Interviewer: What is the target, and where is its site?

Designer: It is holo-[acyl-carrier-protein] synthase from Streptococcus pyogenes. The site spans a helical surface and neighbouring strands and loops. All structures and binding outcomes here are computational estimates, and none has been measured.

Interviewer: The target sequence is: MIVGHGIDLQEISAIEKVYQRNPRFAQKILTEQELAIFESFPYKRRLSYLAGRWSGKEAFAKAIGTGIGRLTFQDIEILNDVRGCPILTKSPFKGNSFISISHSGNYVQASVILEDKK

The starting binder, an antibody Fv, is: VH: QVQLVQSGAEVKKPGASVKVSCKASGYTFTGGGIHWVRQAPGQGLEWMGRILPGSALTKYAPRLQDRVTMTRDTSTSTVYMELSSLRSEDTAVYYCARTEVDEEDLVLSIAYWGQGTTVTVSS VL: DVVMTQSPLSLPVTLGQPASISCKSSQSLQLSKGIYFLNWFQQRPGQSPRRLIYKASTRASGVPDRFSGSGSGTDFTLKISRVEAEDVGVYYCMQSLYFPYTFGQGTRLEIK

The predicted pose of the binder on its target:
């Protein structure tokens, strides 16, 4: 049974401004594994990756219903499966989690669906 | 061509420190993590830690964390590994190695290795 | 620390024959279905290690197709379909899912 759904839309240029003012901002959003991947990319792709992961974590917080304020971004990890699709590899939710991230121009959107295992 | 060129062999006395350099070329220096791995004579490989050159963020093996420091200099595209309070057991070849990302699934793996630096600790 | 156990530790092989090396981990190396953080390296005498296989079964660029990796979870295998003289050296498995990264003991492959 689906017990939560959240979406989030982010403007990549807005995230770029935050990142340029304080590059350590990425360390606040990204887990250690995500940060290592982020740093392996050229600059433009770093921003797209950061925006996607930020959007995904916000969408998760909306789906669980508590907002990000009680969760830290470090409590949520989004890596990739064999097909390159994003997957939640770390979260406080014990059921099944599904995530999708899409990019279009200056925007990135994420969707998270939470499902009871029962 | 990704290249990692390490500094030359070192001979040290117990209690001293050693600082090994690893100069990167053929790629964007901040574009991948640098690992340090050592190999004692006739022995296997031991992971010492990793630095992310972009952020300077480090992760050290617990056995070594109180003696190892990894740093980088972005102006020279060089990472450094410093090991203090040297013991005879620290005699080894020290390698730096760079990760590469697989573009299909973003998995990171150690892909390129330096030539190694022999450090001998003897009294 | 995740313990990586290789067998055999010494592997004499007749030239042109197959060779197989086992690597077992004390914990699952699975990130997700189909992704395993198990790596294989070759170290020829007097040389630096060289990446052979990553993700348990993905052959690195420039590695001959006689090398193959397989396995899942905690049990992994490196196979060489026809051993050549240049394959002499020590082979290491390494897990890269948990810090600290850990290596197997190494398997010394020799031509008998």
């Amino acid at each position: 049974m689906i017990v939560g759904h959240g979406i989030d839309l982010q403007e990549i240029s807005a995230i770029e401004k935050v990142y340029q003012r304080n590059p350590r901002f990425a360390q606040k959003i990204l887990t250690e594994q995500e940060l290592a991947i982020f740093e392996s990319f050229p600059y433009k792709r770093r921003l797209s990756y950061l925006a996607g992961r930020w959007s995904g974590k916000e969408a998760f917080a909306k789906a669980i219903g508590t907002g990000i304020g009680r969760l830290t971004f470090q409590d949520i990890e989004i890596l990739n499966d064999v097909r390159g699709c994003p997957i939640l590899t770390k979260s406080p939710f014990k059921g099944n989690s599904f995530i999708s991230i899409s990019h279009s121009g200056n925007y990135v959107q994420a969707s998270v669906i939470l499902e009871d295992k029962k | 061509q990704v290249q990692l060129v390490q500094s030359g062999a070192e001979v040290k006395k117990p209690g001293a420190s050693v600082k090994v350099s690893c100069k990167a070329s053929g790629y964007t220096f901040t574009g991948g993590g640098i690992h340090w791995v050592r190999q004692a004579p006739g022995q296997g490989l031991e992971w010492m830690g990793r630095i992310l050159p972009g952020s300077a963020l480090t992760k050290y093996a617990p056995r070594l964390q109180d003696r190892v420091t990894m740093t980088r200099d972005t102006s020279t595209s060089t990472v450094y590994m410093e090991l203090s309070s040297l013991r005879s057991e620290d005699t080894a070849v020290y390698y730096c190695a760079r990760t590469e990302v697989d573009e299909e699934d973003l998995v990171l793996s150690i892909a390129y290795w330096g030539q190694g630096t022999t450090v001998t600790v003897s009294s | 620390d995740v313990v990586m156990t290789q067998s055999p530790l010494s592997l004499p092989v007749t030239l042109g024959q197959p060779a197989s090396i086992s690597c077992k981990s004390s914990q699952s190396l699975q990130l997700s279905k189909g992704i395993y953080f198990l790596n294989w390296f070759q170290q020829r005498p007097g040389q630096s290690p060289r990446r052979l296989i990553y993700k348990a079964s993905t052959r690195a660029s420039g590695v001959p197709d006689r090398f193959s990796g397989s396995g899942s979870g905690t049990d992994f295998t490196l196979k060489i379909s026809r051993v050549e003289a240049e394959d002499v050296g020590v082979y290491y498995c390494m897990q890269s899912l948990y810090f600290p990264y850990t290596f197997g003991q190494g398997t010394r492959l020799e031509i008998k």

Designer: Numbering is sequential along each chain. I label binder residues heavy or light; unlabelled ones belong to the target.

Interviewer: Heavy Ser55 hydrogen-bonds to target Glu39. Is the heavy p.Ser55Phe variant predicted to be the better binder?

Designer: No, predicted comparable, so the start stays. The ring lies against Pro23, Arg24, Ala26, Gln27 and Leu35, perhaps making up for the lost hydrogen bonds.

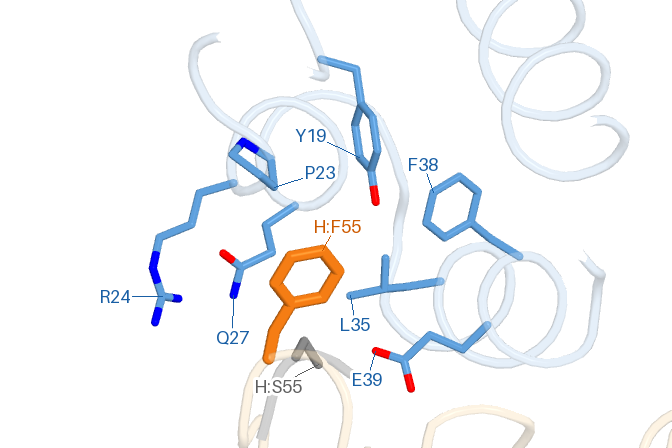
Heavy p.Ser55Phe near target Gln27, Leu35 and Glu39, with the old side chain gray, the new orange and target residues blue. Each close-up shows one of several predicted models, with close polar atoms joined by dashes; a bond that most other predictions lack is treated as absent in the text.

Interviewer: Heavy Glu104 bonds to Gly84 backbone to backbone, heavy Asp105 touches Val82, and heavy Leu106 nestles against Ile37, Phe41 and Asn80. Do heavy p.Glu104Gln, p.Asp105Thr and p.Leu106Gly together reduce binding?

Designer: Yes, probably, in the prediction. Glutamine bonds to Asn80 and Arg83 and threonine keeps Val82, but glycine gives up leucine's packing, a plausible cost.

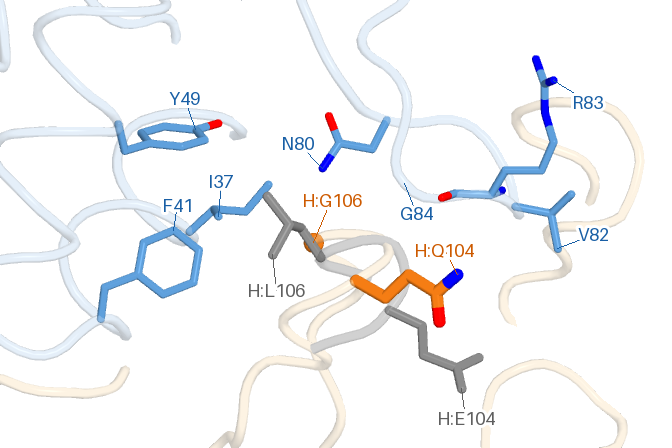
Heavy p.Glu104Gln and p.Leu106Gly near target Ile37, Asn80 and Arg83.

Interviewer: Heavy Gly31 grazes Glu39 and Ser40, heavy Val101 touches Ser40, and light Ser32 skims Asn80, Asp81 and Ile87. How do heavy p.Gly31Leu and p.Val101Glu with light p.Ser32Trp affect the favourability of binding?

Designer: It is predicted to go down sharply. No reliable binding pose emerges, so contacts cannot say which substitution is responsible.

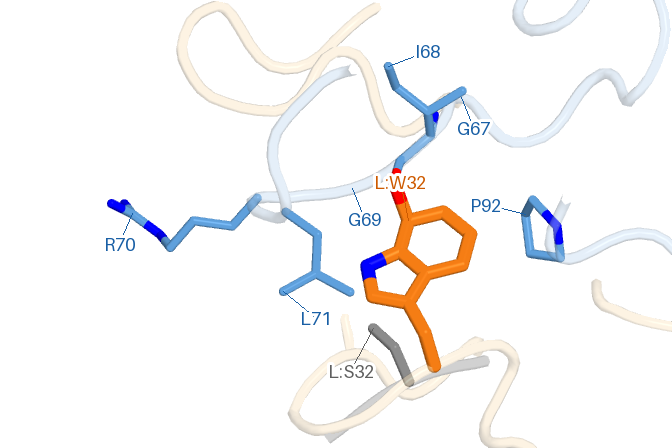
Light p.Ser32Trp near target Ile68 and Arg70, with the binders superimposed.

Interviewer: Is heavy p.Leu106Glu, replacing the leucine on Ile37, Phe41 and Asn80, expected to enhance or reduce affinity?

Designer: Expected to do neither. Glutamate keeps Ile37 and Phe41, reaches Tyr49, hydrogen-bonds to Asn80 and forms salt bridges with Arg45 and Arg53. Those arginines may offset the cost of burying a charge.

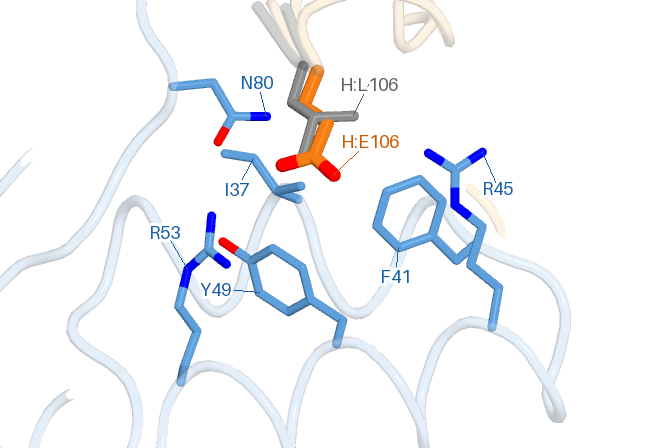
Heavy p.Leu106Glu near target Phe41, Arg45 and Arg53.

Interviewer: Heavy Leu52 rests on Leu35, Ala36 and Glu39. Does heavy p.Leu52Glu strengthen the binder's hold?

Designer: No, predicted binding gets far weaker, with no dependable pose. An acid probably suits neither the hydrophobic patch nor the negative Glu39.

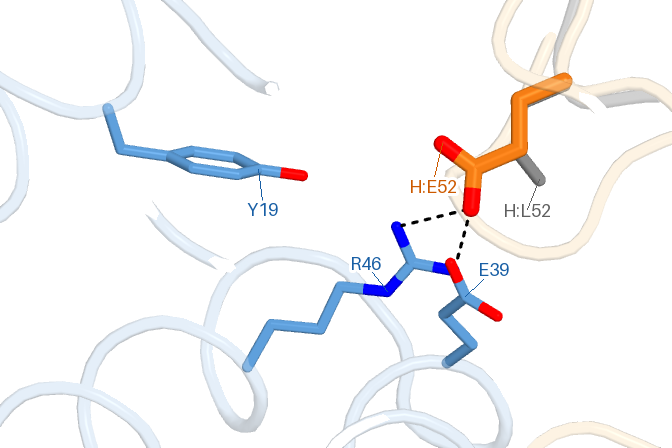
Heavy p.Leu52Glu near target Tyr19, Glu39 and Arg46, with the binders superimposed.

Interviewer: Heavy p.Val101Met, p.Asp105Thr and p.Leu106Gln change the residues on Ser40, Val82 and the Ile37 patch, respectively. Is this design predicted to be the better binder?

Designer: No, predicted comparable. Methionine spans Ser40 and Phe41, threonine meets Val82, and glutamine keeps Ile37 while hydrogen-bonding to Asn80. Methionine may supply the Phe41 contact that glutamine lacks.

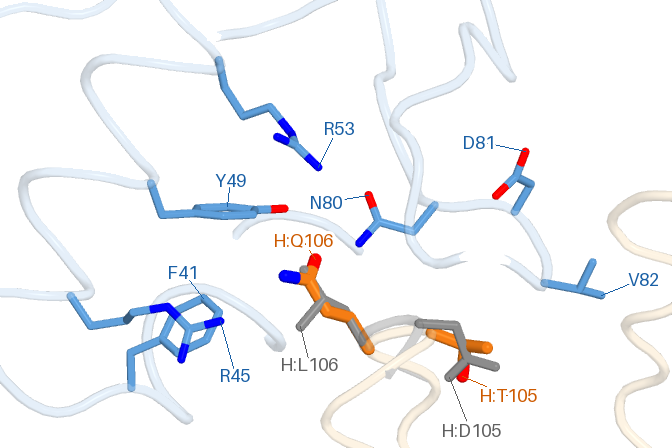
Heavy p.Leu106Gln and p.Asp105Thr near target Phe41, Asn80 and Val82.

Interviewer: Heavy Glu103 forms a salt bridge with Arg45. Does heavy p.Glu103Met reduce binding?

Designer: Yes, it reduces predicted binding. Methionine lies along Phe41 and Arg45, but packing apparently cannot replace the charge pair. Heavy Lys59 also loses its bridge to Glu32.

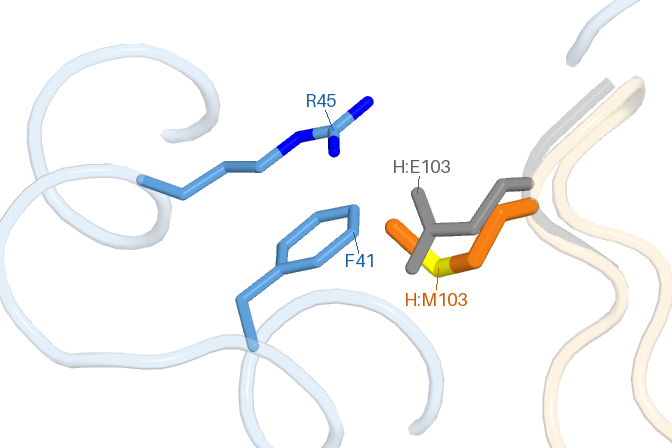
Heavy p.Glu103Met near target Phe41 and Arg45.

Interviewer: The backbone of heavy Thr30 hydrogen-bonds to Arg46. How does heavy p.Thr30Tyr affect the favourability of binding?

Designer: It goes up in the prediction, making this the best design so far and the base for what follows. Tyrosine only brushes Glu39 and Arg46, while heavy Ser55 gains contact with Gln27. These contacts do not readily explain the gain.

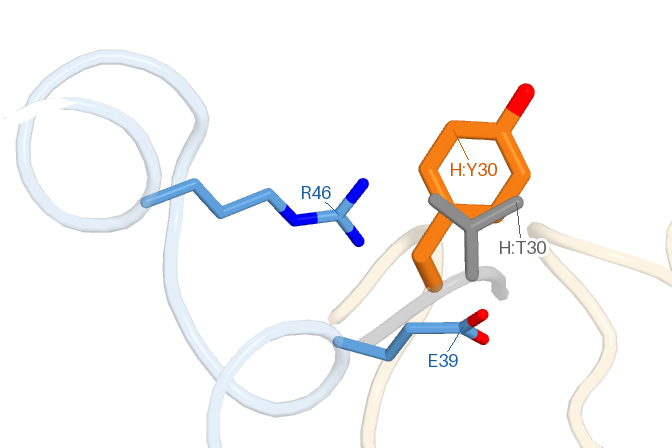
Heavy p.Thr30Tyr near target Glu39 and Arg46.

Interviewer: Heavy Gly31 hardly reaches Glu39 and Ser40. Is heavy p.Gly31Asp expected to enhance or reduce affinity?

Designer: Expected to reduce it greatly. The binder has no trustworthy pose, which leaves the cause unclear.

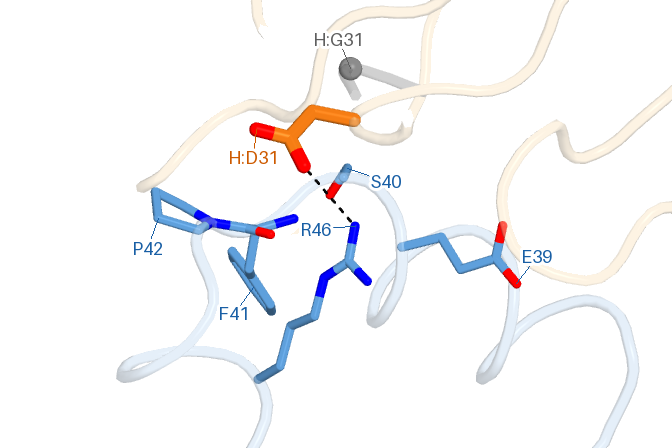
Heavy p.Gly31Asp near target Glu39, Ser40 and Arg46.

Interviewer: Now heavy p.Gly31Asp comes with heavy p.Leu52Phe and p.Glu104Ile. The leucine sits on Leu35 and Ala36, and the glutamate skims Val82, Arg83 and Gly84. Does this strengthen the hold?

Designer: Yes, it strengthens modelled binding, and all three carry forward. Aspartate pairs with Arg46, phenylalanine covers Leu35, Ala36 and Glu39, and isoleucine leans on Arg83. Heavy Gly32 gains a backbone bond to Glu39. Since the aspartate alone fares so poorly, its effect seems to depend on the accompanying substitutions.

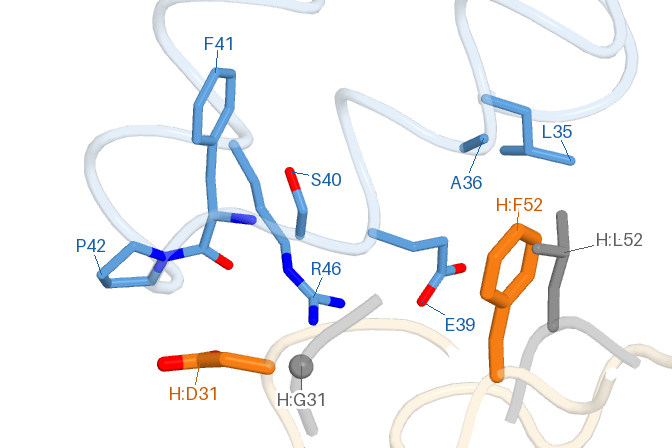
Heavy p.Leu52Phe and p.Gly31Asp near target Leu35, Glu39 and Arg46.

Interviewer: Heavy Leu57 touches Gln27. Is the heavy p.Leu57Tyr variant predicted to be the better binder?

Designer: No, predicted comparable to the best design so far, so leucine stays. Tyrosine adds Leu35 and a hydrogen bond to Glu32, which may merely replace a bond to water.

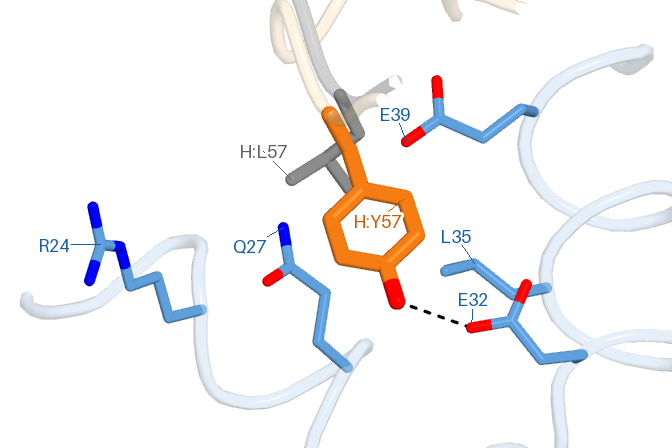
Heavy p.Leu57Tyr near target Gln27, Glu32 and Leu35.

Interviewer: Heavy Leu108 rests on Ala36 and Ile37, light Ile35 on Asp81 and Val82, and light Ser96 grazes Gln33. Does heavy p.Leu108Val with light p.Ile35Asp and p.Ser96Thr reduce binding?

Designer: No, predicted binding holds, though nothing is carried forward. Valine keeps leucine's partners, aspartate only brushes Val82, and threonine's backbone bonds to Gln33. Small gains and losses may cancel.

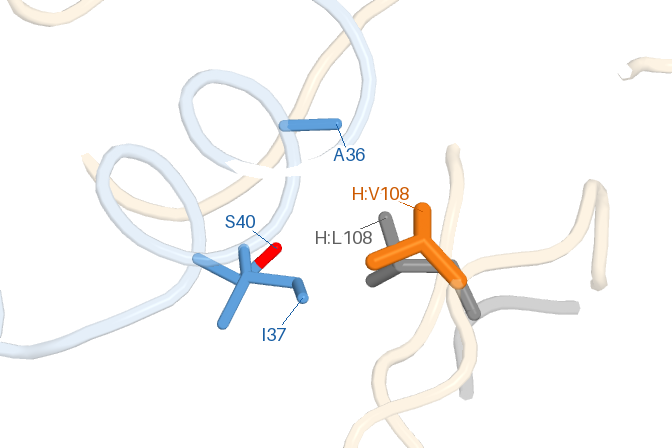
Heavy p.Leu108Val near target Ala36, Ile37 and Ser40.

Interviewer: Heavy Leu106 now touches Ile37, Phe41, Tyr49 and Asn80, light Gly34 skims Val82, and light Ile35 meets Asp81 and Val82. How does heavy p.Leu106Ile with light p.Gly34Leu and p.Ile35Gly affect the favourability of binding?

Designer: It is computed to go down steeply, with no credible pose. Disturbing the packing of both chains at once may be too much, but no substitution is isolated.

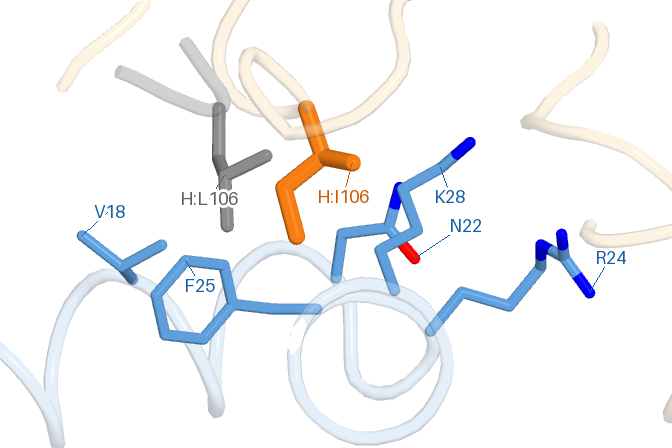
Heavy p.Leu106Ile near target Arg24, Phe25 and Lys28, with the binders superimposed.

Interviewer: Heavy Val101 touches Ser40, heavy Asp105 lies loosely around Val82, and light Phe37 grazes Gln33. Are heavy p.Val101Ile and p.Asp105Thr with light p.Phe37Leu expected to enhance or reduce affinity?

Designer: Expected to enhance it, giving a new best design so far. Isoleucine reaches Phe41, threonine settles on Val82, and leucine makes no lasting contact. The heavy Ile104 backbone also bonds to Asn80. A snugger heavy-chain loop is a plausible reason, though the credit belongs to the set.

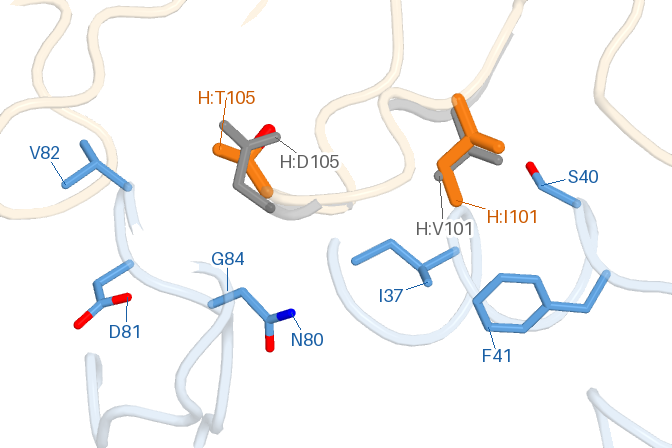
Heavy p.Asp105Thr and p.Val101Ile near target Phe41, Asn80 and Val82.

Interviewer: Does heavy p.Leu108Trp, replacing the leucine on Ala36 and Ile37, strengthen the hold?

Designer: No, predicted binding gets far weaker. Tryptophan keeps Ala36 and hydrogen-bonds to Gln33 but loses Ile37. It is probably too bulky to sit well against this helix.

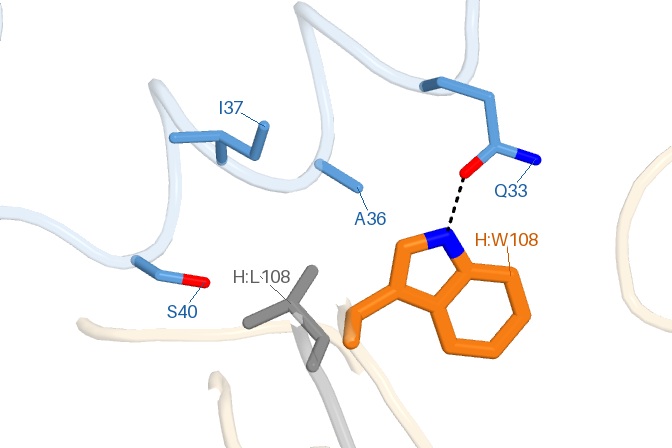
Heavy p.Leu108Trp near target Gln33, Ala36 and Ile37.

Interviewer: The backbones of heavy Tyr30 and heavy Gly32 bond to Arg46 and Glu39, respectively, and heavy Phe52 covers Leu35, Ala36 and Glu39. Are heavy p.Tyr30Gln, p.Gly32Lys and p.Phe52Ile predicted to make a better binder?

Designer: No, predicted far worse. Glutamine and lysine make only glancing contact, and isoleucine misses Leu35. Lost backbone bonds and thinner packing may both contribute.

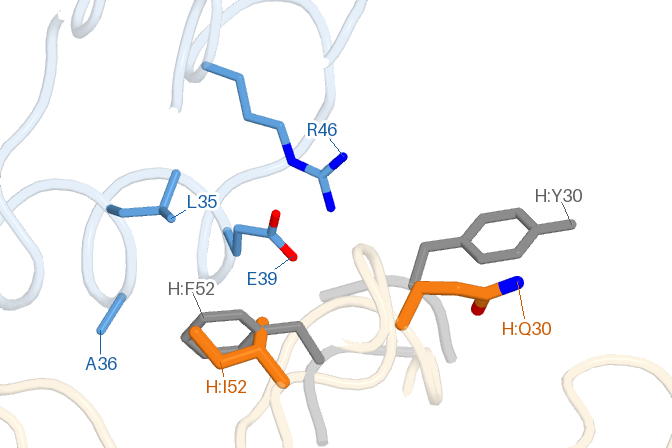
Heavy p.Phe52Ile and p.Tyr30Gln near target Leu35, Glu39 and Arg46.

Interviewer: Heavy p.Gly32Ser and p.Leu108Asn with light p.Ile35Leu change the residues on Glu39, on Ala36 and Ile37, and on Asp81 and Val82. Do they reduce binding?

Designer: Yes, they reduce computed binding. The new leucine keeps its predecessor's partners, but serine loses the Glu39 bond, and asparagine trades packing for hydrogen bonds to Ala36 and Ser40. Heavy Asp31 also loses its salt bridge. Any of these losses could matter.

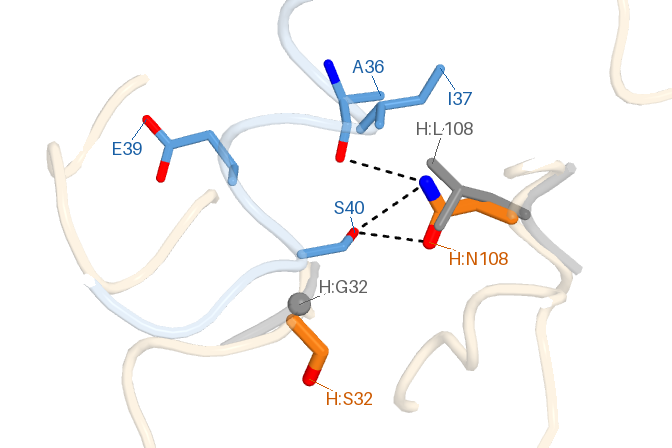
Heavy p.Leu108Asn and p.Gly32Ser near target Ala36, Glu39 and Ser40.

Interviewer: Heavy p.Leu106Asn changes the residue on Ile37, Phe41 and Asn80, while light p.Gly34Ile and p.Ile35Gln change those beside Val82. How is the favourability of binding affected?

Designer: It is predicted to go down. Asparagine keeps Ile37 and bonds to Asn80 but misses Phe41, perhaps being too short. Both light-chain residues touch Val82, and glutamine bonds to the Asn80 backbone. The Glu32 salt bridge also passes from heavy Arg50 to heavy Lys59, so the cause is uncertain.

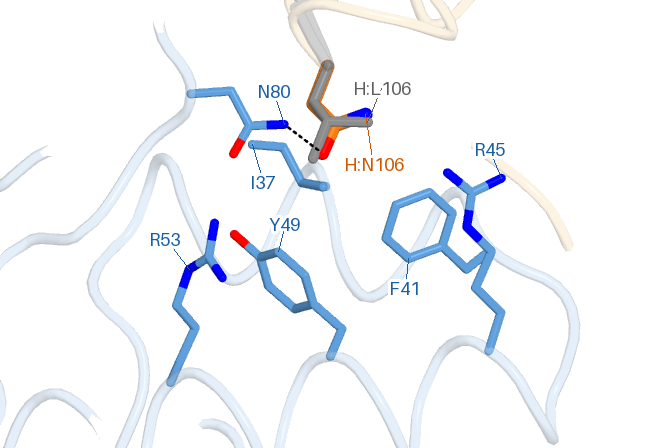
Heavy p.Leu106Asn near target Ile37, Phe41 and Asn80.

Interviewer: Heavy Leu57 touches Gln27, light Ser32 skims Asn80, Ile87 and Thr89, and the light Leu97 backbone bonds to Gln33. Is heavy p.Leu57Tyr with light p.Ser32Val and p.Leu97His expected to enhance or reduce affinity?

Designer: Expected to do neither. Tyrosine again bonds to Glu32 and valine meets Ile87, but histidine loses the Gln33 bond, possibly an even trade.

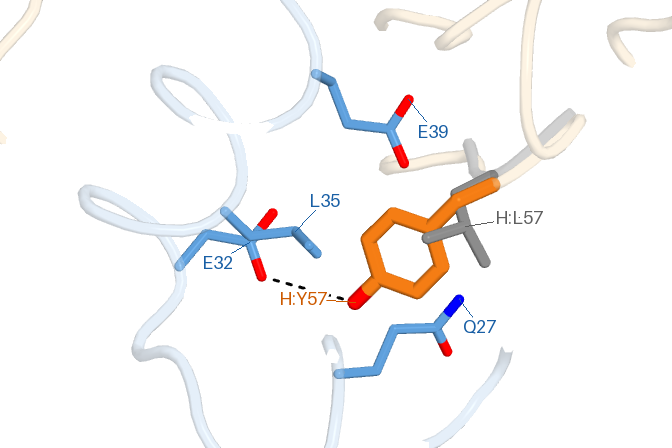
Heavy p.Leu57Tyr near target Gln27, Glu32 and Leu35.

Interviewer: Which design is best overall?

Designer: The one carrying heavy p.Thr30Tyr, p.Gly31Asp, p.Leu52Phe, p.Val101Ile, p.Glu104Ile and p.Asp105Thr with light p.Phe37Leu. It is predicted to bind far better than the start, with a confidently modelled interface.

Its sequence is: VH: QVQLVQSGAEVKKPGASVKVSCKASGYTFYDGGIHWVRQAPGQGLEWMGRIFPGSALTKYAPRLQDRVTMTRDTSTSTVYMELSSLRSEDTAVYYCARTEIDEITLVLSIAYWGQGTTVTVSS VL: DVVMTQSPLSLPVTLGQPASISCKSSQSLQLSKGIYLLNWFQQRPGQSPRRLIYKASTRASGVPDRFSGSGSGTDFTLKISRVEAEDVGVYYCMQSLYFPYTFGQGTRLEIK

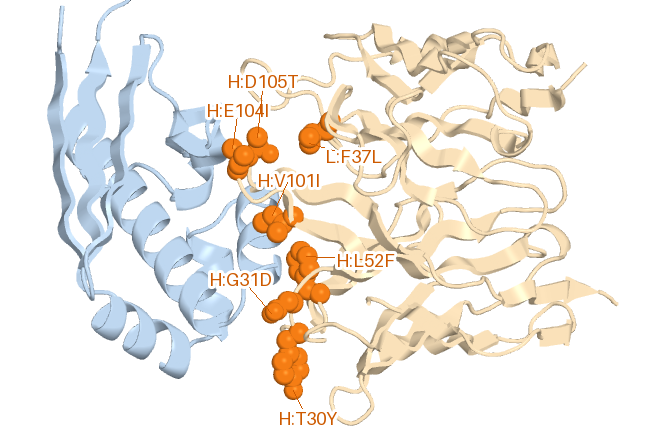
The whole final complex, with the target pale blue, the binder pale orange and side chains that differ from the start as orange spheres.

Interviewer: What does this target want from a binder?

Designer: The predictions favor hydrophobic cover from Leu35 to Phe41, supplied by heavy Phe52, heavy Ile101, heavy Leu106 and heavy Leu108. Heavy position 108 suits a modest aliphatic side chain, while heavy position 106 also accepts glutamate or, in combination, glutamine. Heavy Ile104, heavy Thr105 and light Ile35 cover the stretch from Asp81 to Arg83.

Around that core they favor complementary charges: heavy Glu103 with Arg45, heavy Arg50 with Glu32, and heavy Asp31 with Arg46, the last only alongside its companion substitutions. Heavy Tyr30 is favored for unclear reasons. Heavy Gly32 seems worth keeping for its backbone bond to Glu39, though it is never changed alone. They argue against an acid at heavy position 52, tryptophan at heavy position 108, and trading the charge at heavy position 103 for packing.